Mutating a nanobody against Paenibacillus ketopantoate hydroxymethyltransferase

The starting design was a 122-residue nanobody modelled against ketopantoate hydroxymethyltransferase from Paenibacillus, with all three CDRs lying across a patch of target strands and adjoining loops. All structures and binding effects here were computed, and none was measured.

Target: MDQEILNDLALHLNSRITKVVLNGVYEITDFIVKEVTASTVVLNFLIPADDVSLVTLIEVKGDNLRISSKPVNVPITSDNLMLETFDITEVTN

Starting nanobody: QLQLVESGGGLVQPGGSLRLSCEASGFIYRIYLMGWYRQAPGKQRELVAFISDGGRIYYADSVKGRFTISRDNAKNTVYLQMNSLRPEDTAIYYCATFALLSGDPRDIKQYWGKGTPVTVSS

Folding the sequences together gives this model.
Amino acid sequence: MDQEILNDLALHLNSRITKVVLNGVYEITDFIVKEVTASTVVLNFLIPADDVSLVTLIEVKGDNLRISSKPVNVPITSDNLMLETFDITEVTN
Amino acid sequence: QLQLVESGGGLVQPGGSLRLSCEASGFIYRIYLMGWYRQAPGKQRELVAFISDGGRIYYADSVKGRFTISRDNAKNTVYLQMNSLRPEDTAIYYCATFALLSGDPRDIKQYWGKGTPVTVSS
């Protein structure tokens, strides 16, 4: 699969992402970086320590769509800059 | 690889000022963010400030109004002007970036400098 098609798929995935949800309840819609490079979607966002003290679940979501769900164990003692990436790759057999 | 070299740390009295610099070098395709973390003895490393390639700026509440971050994209250099320094600003200050190197357009990583010590004491 050509890199152009992998890039198109990444662009489509990025267009479906609208928010990150922490612990099922805390929504982040203000991304510092939300873009595609090559076939990778890059999300950078800030977790404010005043609002969240421990992150146990990171979900990436769109309009009524769950894109990923990742259990974690991240204490937030100061504002935390998070990087999430989705790399679209070809599986070859 | 990407190398980050900090400079400008030192010893200063309370109320004083320092200017930190960090230059990135290597086969760099793009630097998305440049910023500063600090780590005081016995404490966890904490985010101090960052500036994105689009000009978005963040400051930790503890430094807001006293520190100013700026970026020279032509030199791949970030600056931190630290004014009205306090003893609690004493830490090793680390330059950090999220960057993409020319050899792998899909491998965005965080890169760290060696750190530059800042001591604020009378």
């Amino acid at each position: 699969m050509d890199q152009e098609i992998l890039n198109d798929l990444a662009l489509h995935l990025n267009s479906r992402i609208t928010k990150v949800v922490l612990n099922g309840v805390y929504e982040i819609t203000d991304f510092i970086v939300k873009e595609v490079t090559a076939s990778t979607v890059v999300l950078n966002f800030l977790i404010p320590a005043d609002d969240v003290s421990l992150v146990t679940l990171i979900e990436v979501k769109g309009d009524n769509l769950r894109i990923s769900s990742k259990p974690v164990n991240v204490p937030i003692t100061s504002d935390n800059l998070m990087l999430e990436t989705f790399d679209i790759t070809e599986v070859t057999n | 690889q990407l190398q980050l070299v900090e400079s400008g740390g030192g010893l200063v009295q309370p109320g004083g000022s320092l200017r930190l610099s960090c230059e990135a070098s290597g086969f760099i395709y793009r630097i998305y963010l440049m910023g500063w973390y600090r780590q005081a003895p016995g404490k966890q490393r904490e985010l101090v400030a960052f500036i994105s390639d689009g000009g978005r700026i963040y400051y930790a509440d503890s430094v807001k109004g006293r520190f100013t971050i700026s970026r020279d994209n032509a030199k791949n250099t970030v600056y931190l002007q630290m004014n009205s320094l306090r003893p609690e600003d004493t830490a090793i200050y680390y330059c950090a970036t999220f960057a993409l190197l020319s050899g792998d357009p899909r491998d965005i990583k965080q890169y760290w400098g060696k750190g530059t010590p800042v001591t604020v004491s009378s």

Numbering is sequential along each chain, not an antibody scheme. In the middle of the interface, binder L33, F50 and F98 gathered around target L81. On one side, binder R56 formed a salt bridge with target D30, and binder Y58 hydrogen-bonded to target D79. On the other, binder R30 paired with target E35, while CDR3 covered target T37, A38, T40, V42 and D87. Each design was built on the running best, initially this sequence, and compared with it.

Y32K/F50K underperformed in silico. No reliable pose emerged. Binder Y32 had only grazed the target, but F50 had rested on target I32 and L81, a hydrophobic surface that probably suited lysine poorly.

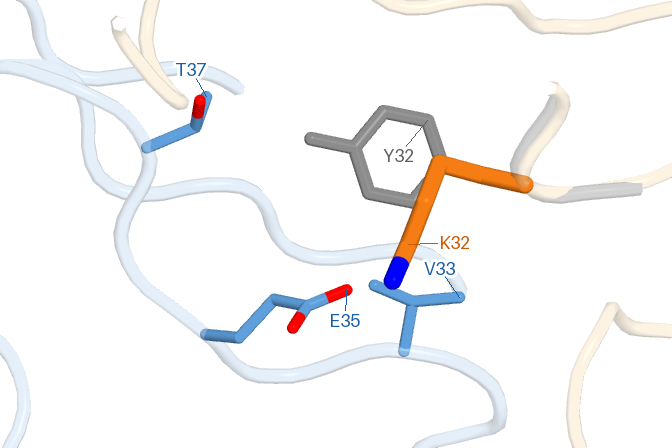
Y32K laid onto the earlier pose near target V33, E35 and T37, with the old side chain gray, the new one orange and target residues blue. Only one of the repeated predictions is pictured each time, with dashes for its possible hydrogen bonds; the text goes by what most predictions agree on, which may be fewer bonds.

F98Y/L100S gave a large predicted loss and could not be placed with confidence. Binder F98 had lain against target N44, L81 and L83, and binder L100 against target T37. Both side chains became more polar at once, so the blame could not be divided.

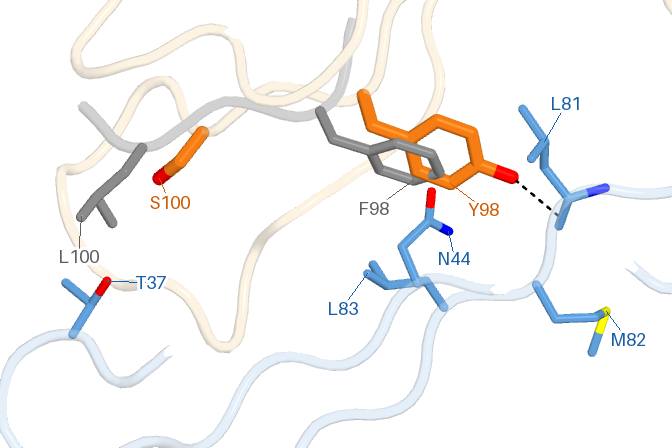
F98Y/L100S with target T37, N44, L81 and L83.

Y29T/P105V scored about level with the start and was not kept. Binder position 29 lost its faint contact with target T37, and valine only brushed target A38, where proline had sat firmly. Neither original contact seemed essential.

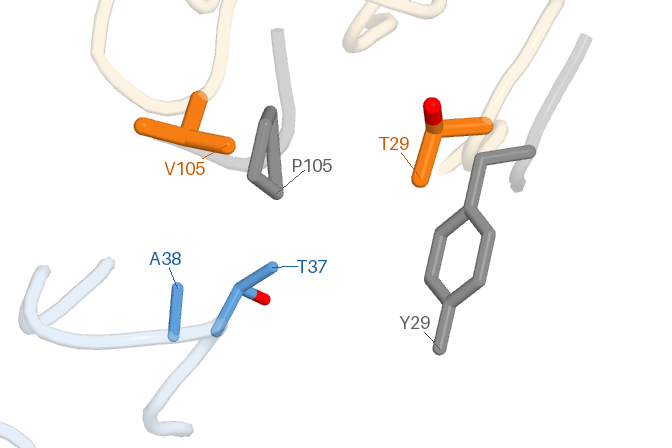
Y29T/P105V beside target T37 and A38.

R56K/Y58R scored far below the running best, with no dependable pose. Besides its salt bridge, binder R56 had hydrogen-bonded to the backbone of target F31 and leaned on target I32, while binder Y58 had covered target L46 and D79. Lysine preserved the charge, so I suspect the lost aromatic ring mattered more.

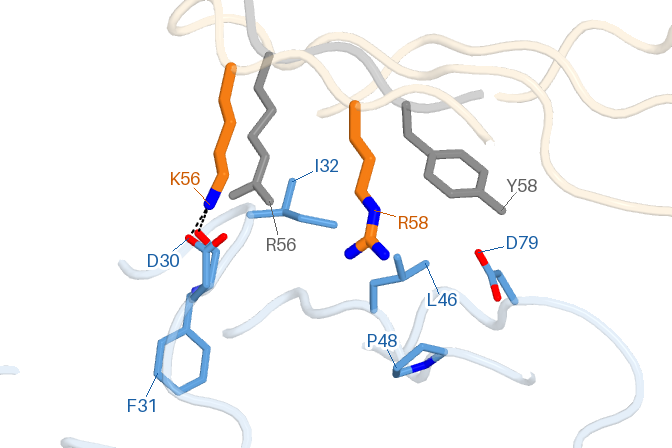
R56K/Y58R with target D30, F31, I32, L46 and D79.

For R56M/Y58I, the predicted effect was strongly negative, and the binding mode was unresolved. Neither new side chain could reproduce the hydrogen bonds to target F31 and D79, and hydrophobic bulk alone was apparently no substitute for the original pair.

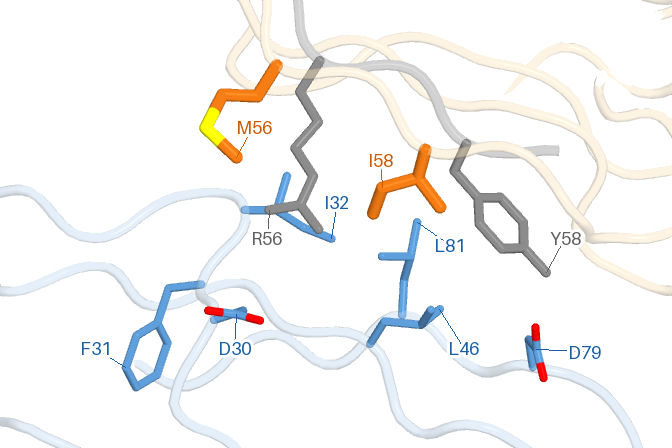
R56M/Y58I near target D30, F31, I32, L46 and D79.

I108L was neutral in silico and was set aside. Leucine sat against target V42 just as isoleucine had, suggesting that this contact did not depend on where the side chain branched.

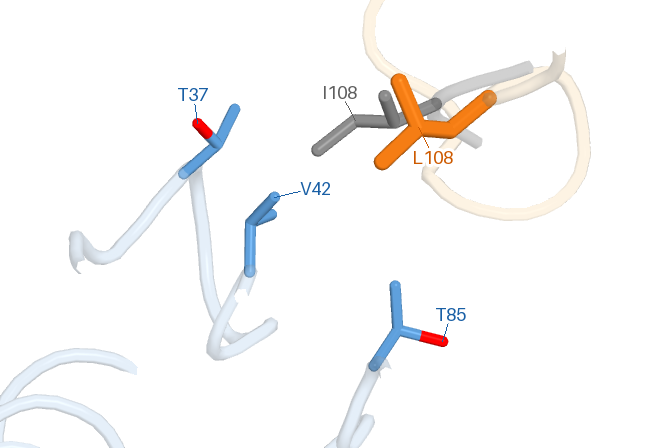
I108L with target T37, V42 and T85.

L100R/P105K was predicted to diminish binding. The old residues had touched target T37 and A38, small neutral side chains offering no countercharge to two long cations. That explanation remained a guess, since the design had no trustworthy pose.

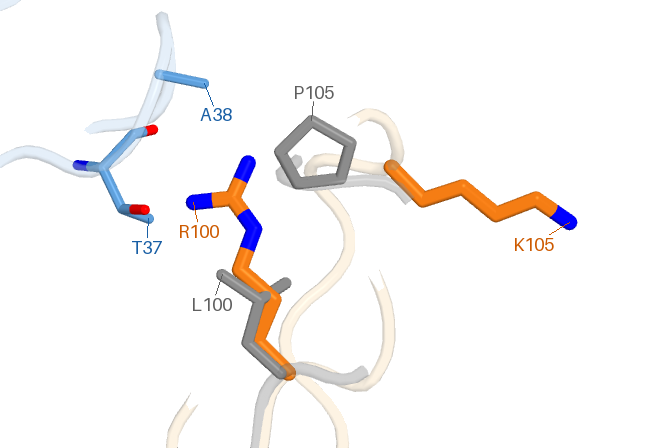
L100R/P105K superimposed on the earlier pose beside target T37 and A38.

R30E/R56F left predicted binding about the same, so the start remained the running best. The salt bridges to target E35 and D30 both disappeared, and binder E30 faced a like charge in target E35. However, it gained a hydrogen bond to target T37, phenylalanine still covered target I32, and binder Y32 settled onto target V42. These contacts may have compensated, or the salt bridges may have been worth little.

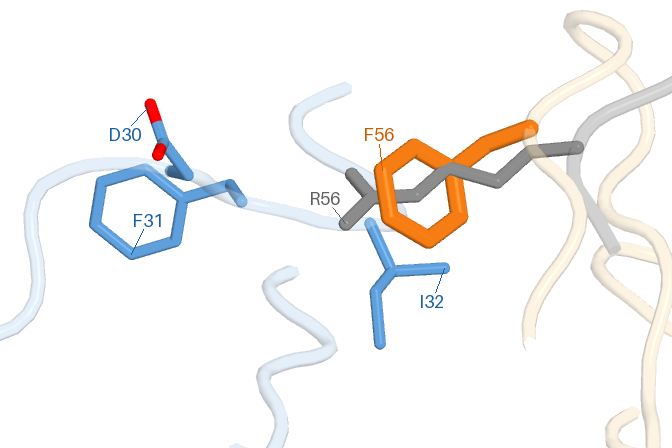
R56F with target D30, F31 and I32.

F98K/P105N scored below the running best and yielded no convincing pose. Lysine put a charge where the ring had covered target L81 and L83, a likely penalty, although replacing the proline beside target A38 may also have contributed.

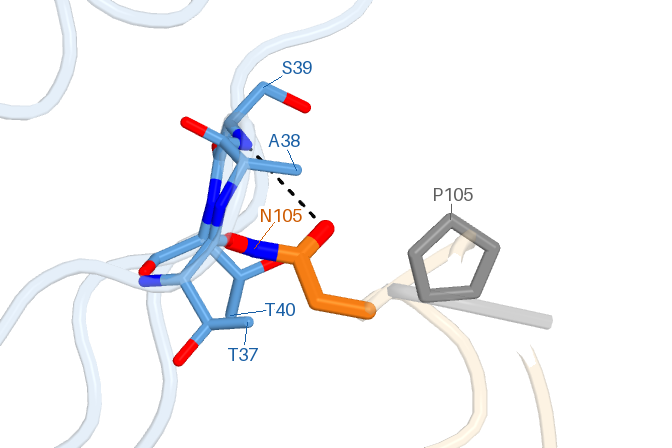
P105N near target T37, A38, S39 and T40.

R56K/F98N outperformed the start in silico and became the running best. Lysine kept the contacts with target F31 and I32, though not the salt bridge. Asparagine gave up the ring's packing against target L81 and L83 and hydrogen-bonded to target N44. Elsewhere, binder Y32 and P105 picked up target V42 and T40, respectively. Pairing one amide with another plausibly helped, but neither mutation was tested alone.

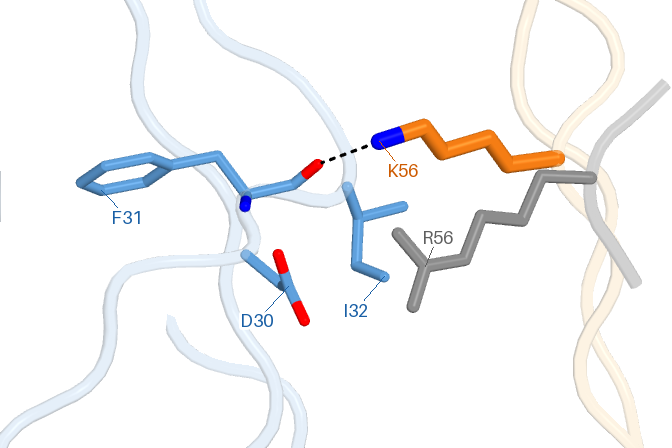
R56K beside target D30, F31 and I32.

Y32R/N98G brought a large predicted loss, and its placement was uncertain. Binder Y32 had been lying on target V33 and V42 and hydrogen-bonding to target T37. Arginine was probably a poor match for those valines, and glycine had no side chain to offer target N44.

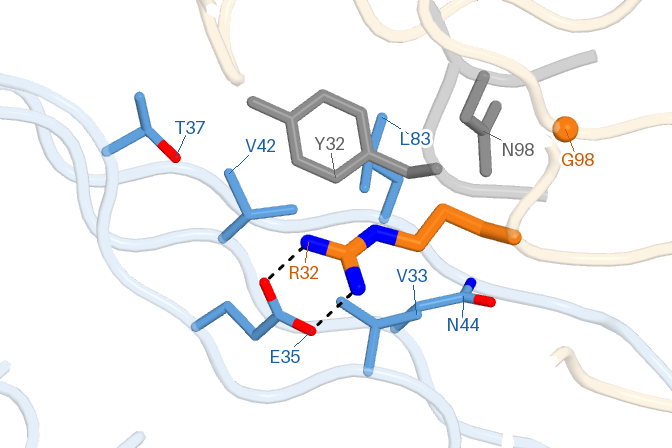
Y32R/N98G with target V33, T37, V42 and N44.

R106K/I108T made no appreciable difference in silico and was dropped. Lysine lay against target D87 as arginine had, while threonine touched target V42 in place of isoleucine's contact with target L83. Both positions seemed to tolerate somewhat smaller residues.

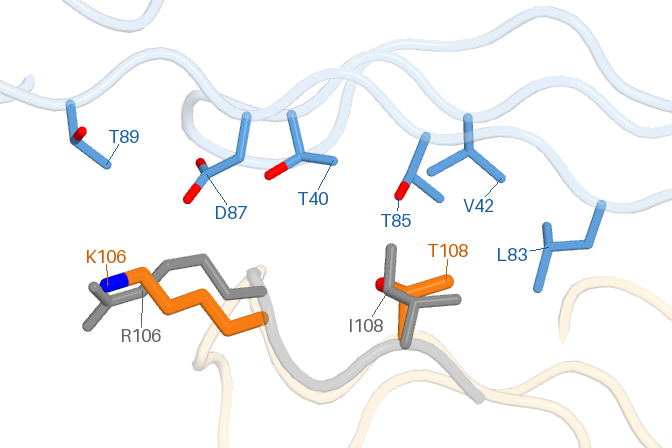
R106K/I108T near target V42, L83 and D87.

Y32F/K109G roughly tied with the running best and was not carried forward. Phenylalanine lost the hydrogen bond to target T37 but covered target V33, T37 and V42, suggesting that the ring mattered more than the hydroxyl. Binder position 109 had no lasting contact before or after.

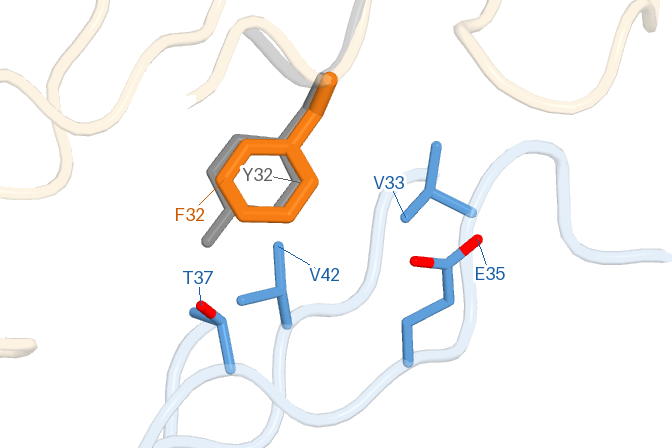
Y32F with target V33, E35, T37 and V42.

R30K was predicted to boost binding and joined the running best. As a lone mutation it earned the credit, but arginine and lysine both formed a salt bridge with target E35, so the contacts did not explain the gain.

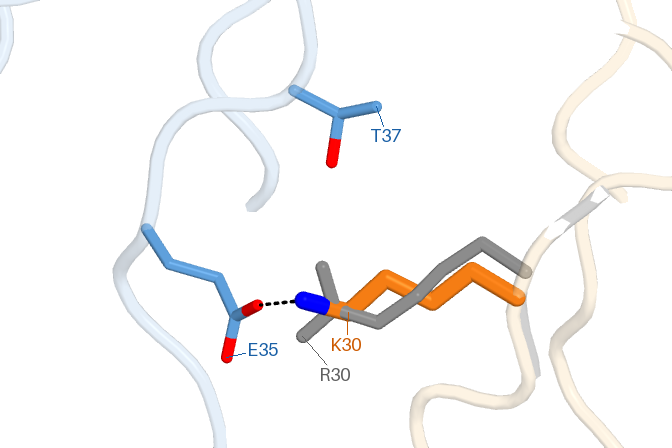
R30K beside target E35 and T37.

K30R/N98Y underperformed badly in silico. Arginine kept the bridge to target E35 but reversed the preceding favorable mutation. Tyrosine traded the hydrogen bond with target N44 for one to the backbone of target L81 and rested on target L81 and L83, while binder Y32 lost its packing against target E35 and V42. The bulky ring may have disturbed the neighboring fit despite its added contacts.

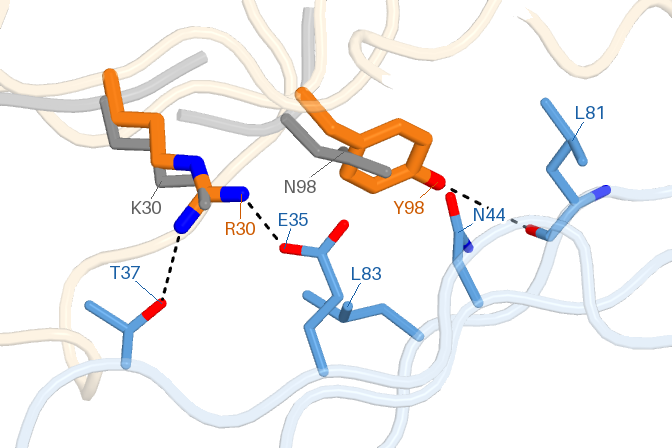
K30R/N98Y with target E35, N44, L81 and L83.

The predicted effect of Y58F/P105Y was negative. Phenylalanine still covered target L46 and D79 but could not hydrogen-bond to the aspartate, and binder Y105 only skimmed target A38 and T40, where proline had packed. Either change could have been responsible, and new contacts from binder R106 and I108 apparently did not make up for it.

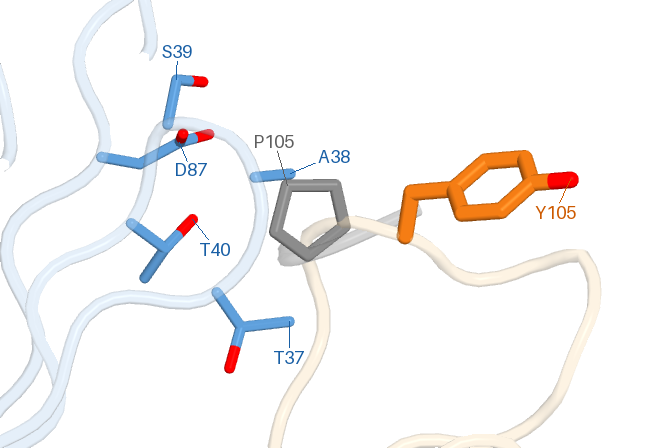
P105Y near target T37, A38, T40 and D87.

L33V/L100S produced a predicted gain and became the running best. Valine stayed on target L81 but let go of target N44, and serine gave up leucine's slight touch on target T37. Binder R106 gained a salt bridge to target D87 and a backbone hydrogen bond to target T40, and binder I108 reached target V42, while binder P105 and Y32 lost some packing. The smaller side chains may have let CDR3 settle differently, though their effects were not separated. With serine accepted here, F98Y looked the likelier culprit in F98Y/L100S.

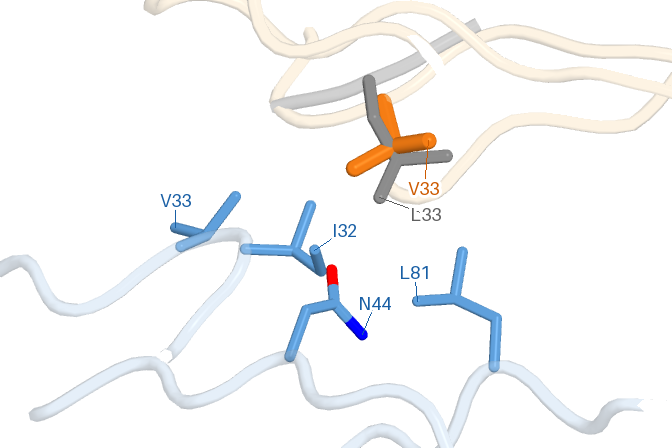
L33V with target I32, V33, N44 and L81.

R106H/I108W scored far below the running best and had no credible pose. Histidine, shorter and mostly neutral, was unlikely to keep arginine's bridge to target D87, and tryptophan may have been too large for isoleucine's place among target T40, V42 and L83.

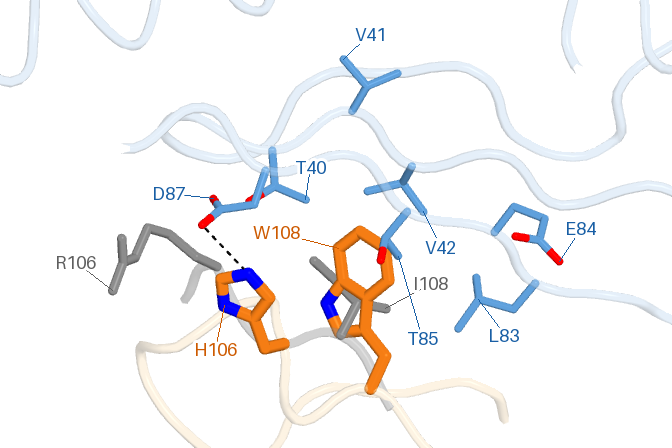
R106H/I108W near target T40, V42, L83 and D87.

The best design overall carried R30K/L33V/R56K/F98N/L100S. It scored far above the start in silico, and its interface was predicted with confidence.

Final nanobody: QLQLVESGGGLVQPGGSLRLSCEASGFIYKIYVMGWYRQAPGKQRELVAFISDGGKIYYADSVKGRFTISRDNAKNTVYLQMNSLRPEDTAIYYCATNASLSGDPRDIKQYWGKGTPVTVSS

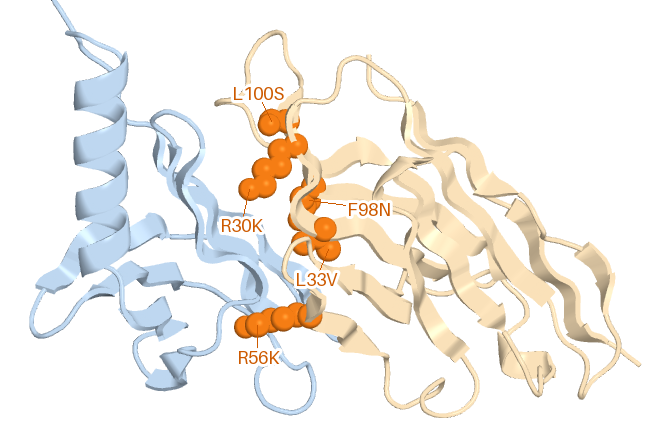
The whole final complex, with the target pale blue, the binder pale orange and the side chains that differ from the start as orange spheres.

For this target, the predictions favored hydrophobic cover interspersed with well-placed polar groups. Binder V33 and F50 covered target L81, with F50 also on target I32, and an aromatic ring at binder 32 suited target V33 and V42. Tyrosine was preferred at binder 58, against target L46 and D79, since every design replacing it lost ground. The best designs had asparagine at binder 98, paired with target N44, whereas those with tyrosine, lysine or glycine there all fell behind.

Around the edge, the predictions favored binder K30, K56 and R106 facing target E35, D30 and D87, although not every salt bridge appeared necessary. A small residue at binder 100 was acceptable, and a medium-sized one at 108 suited target V42. The changes to avoid, with the caveat that all came in pairs, were positive charges at binder 32, 50, 58, 98, 100 and 105, and histidine at 106 together with tryptophan at 108.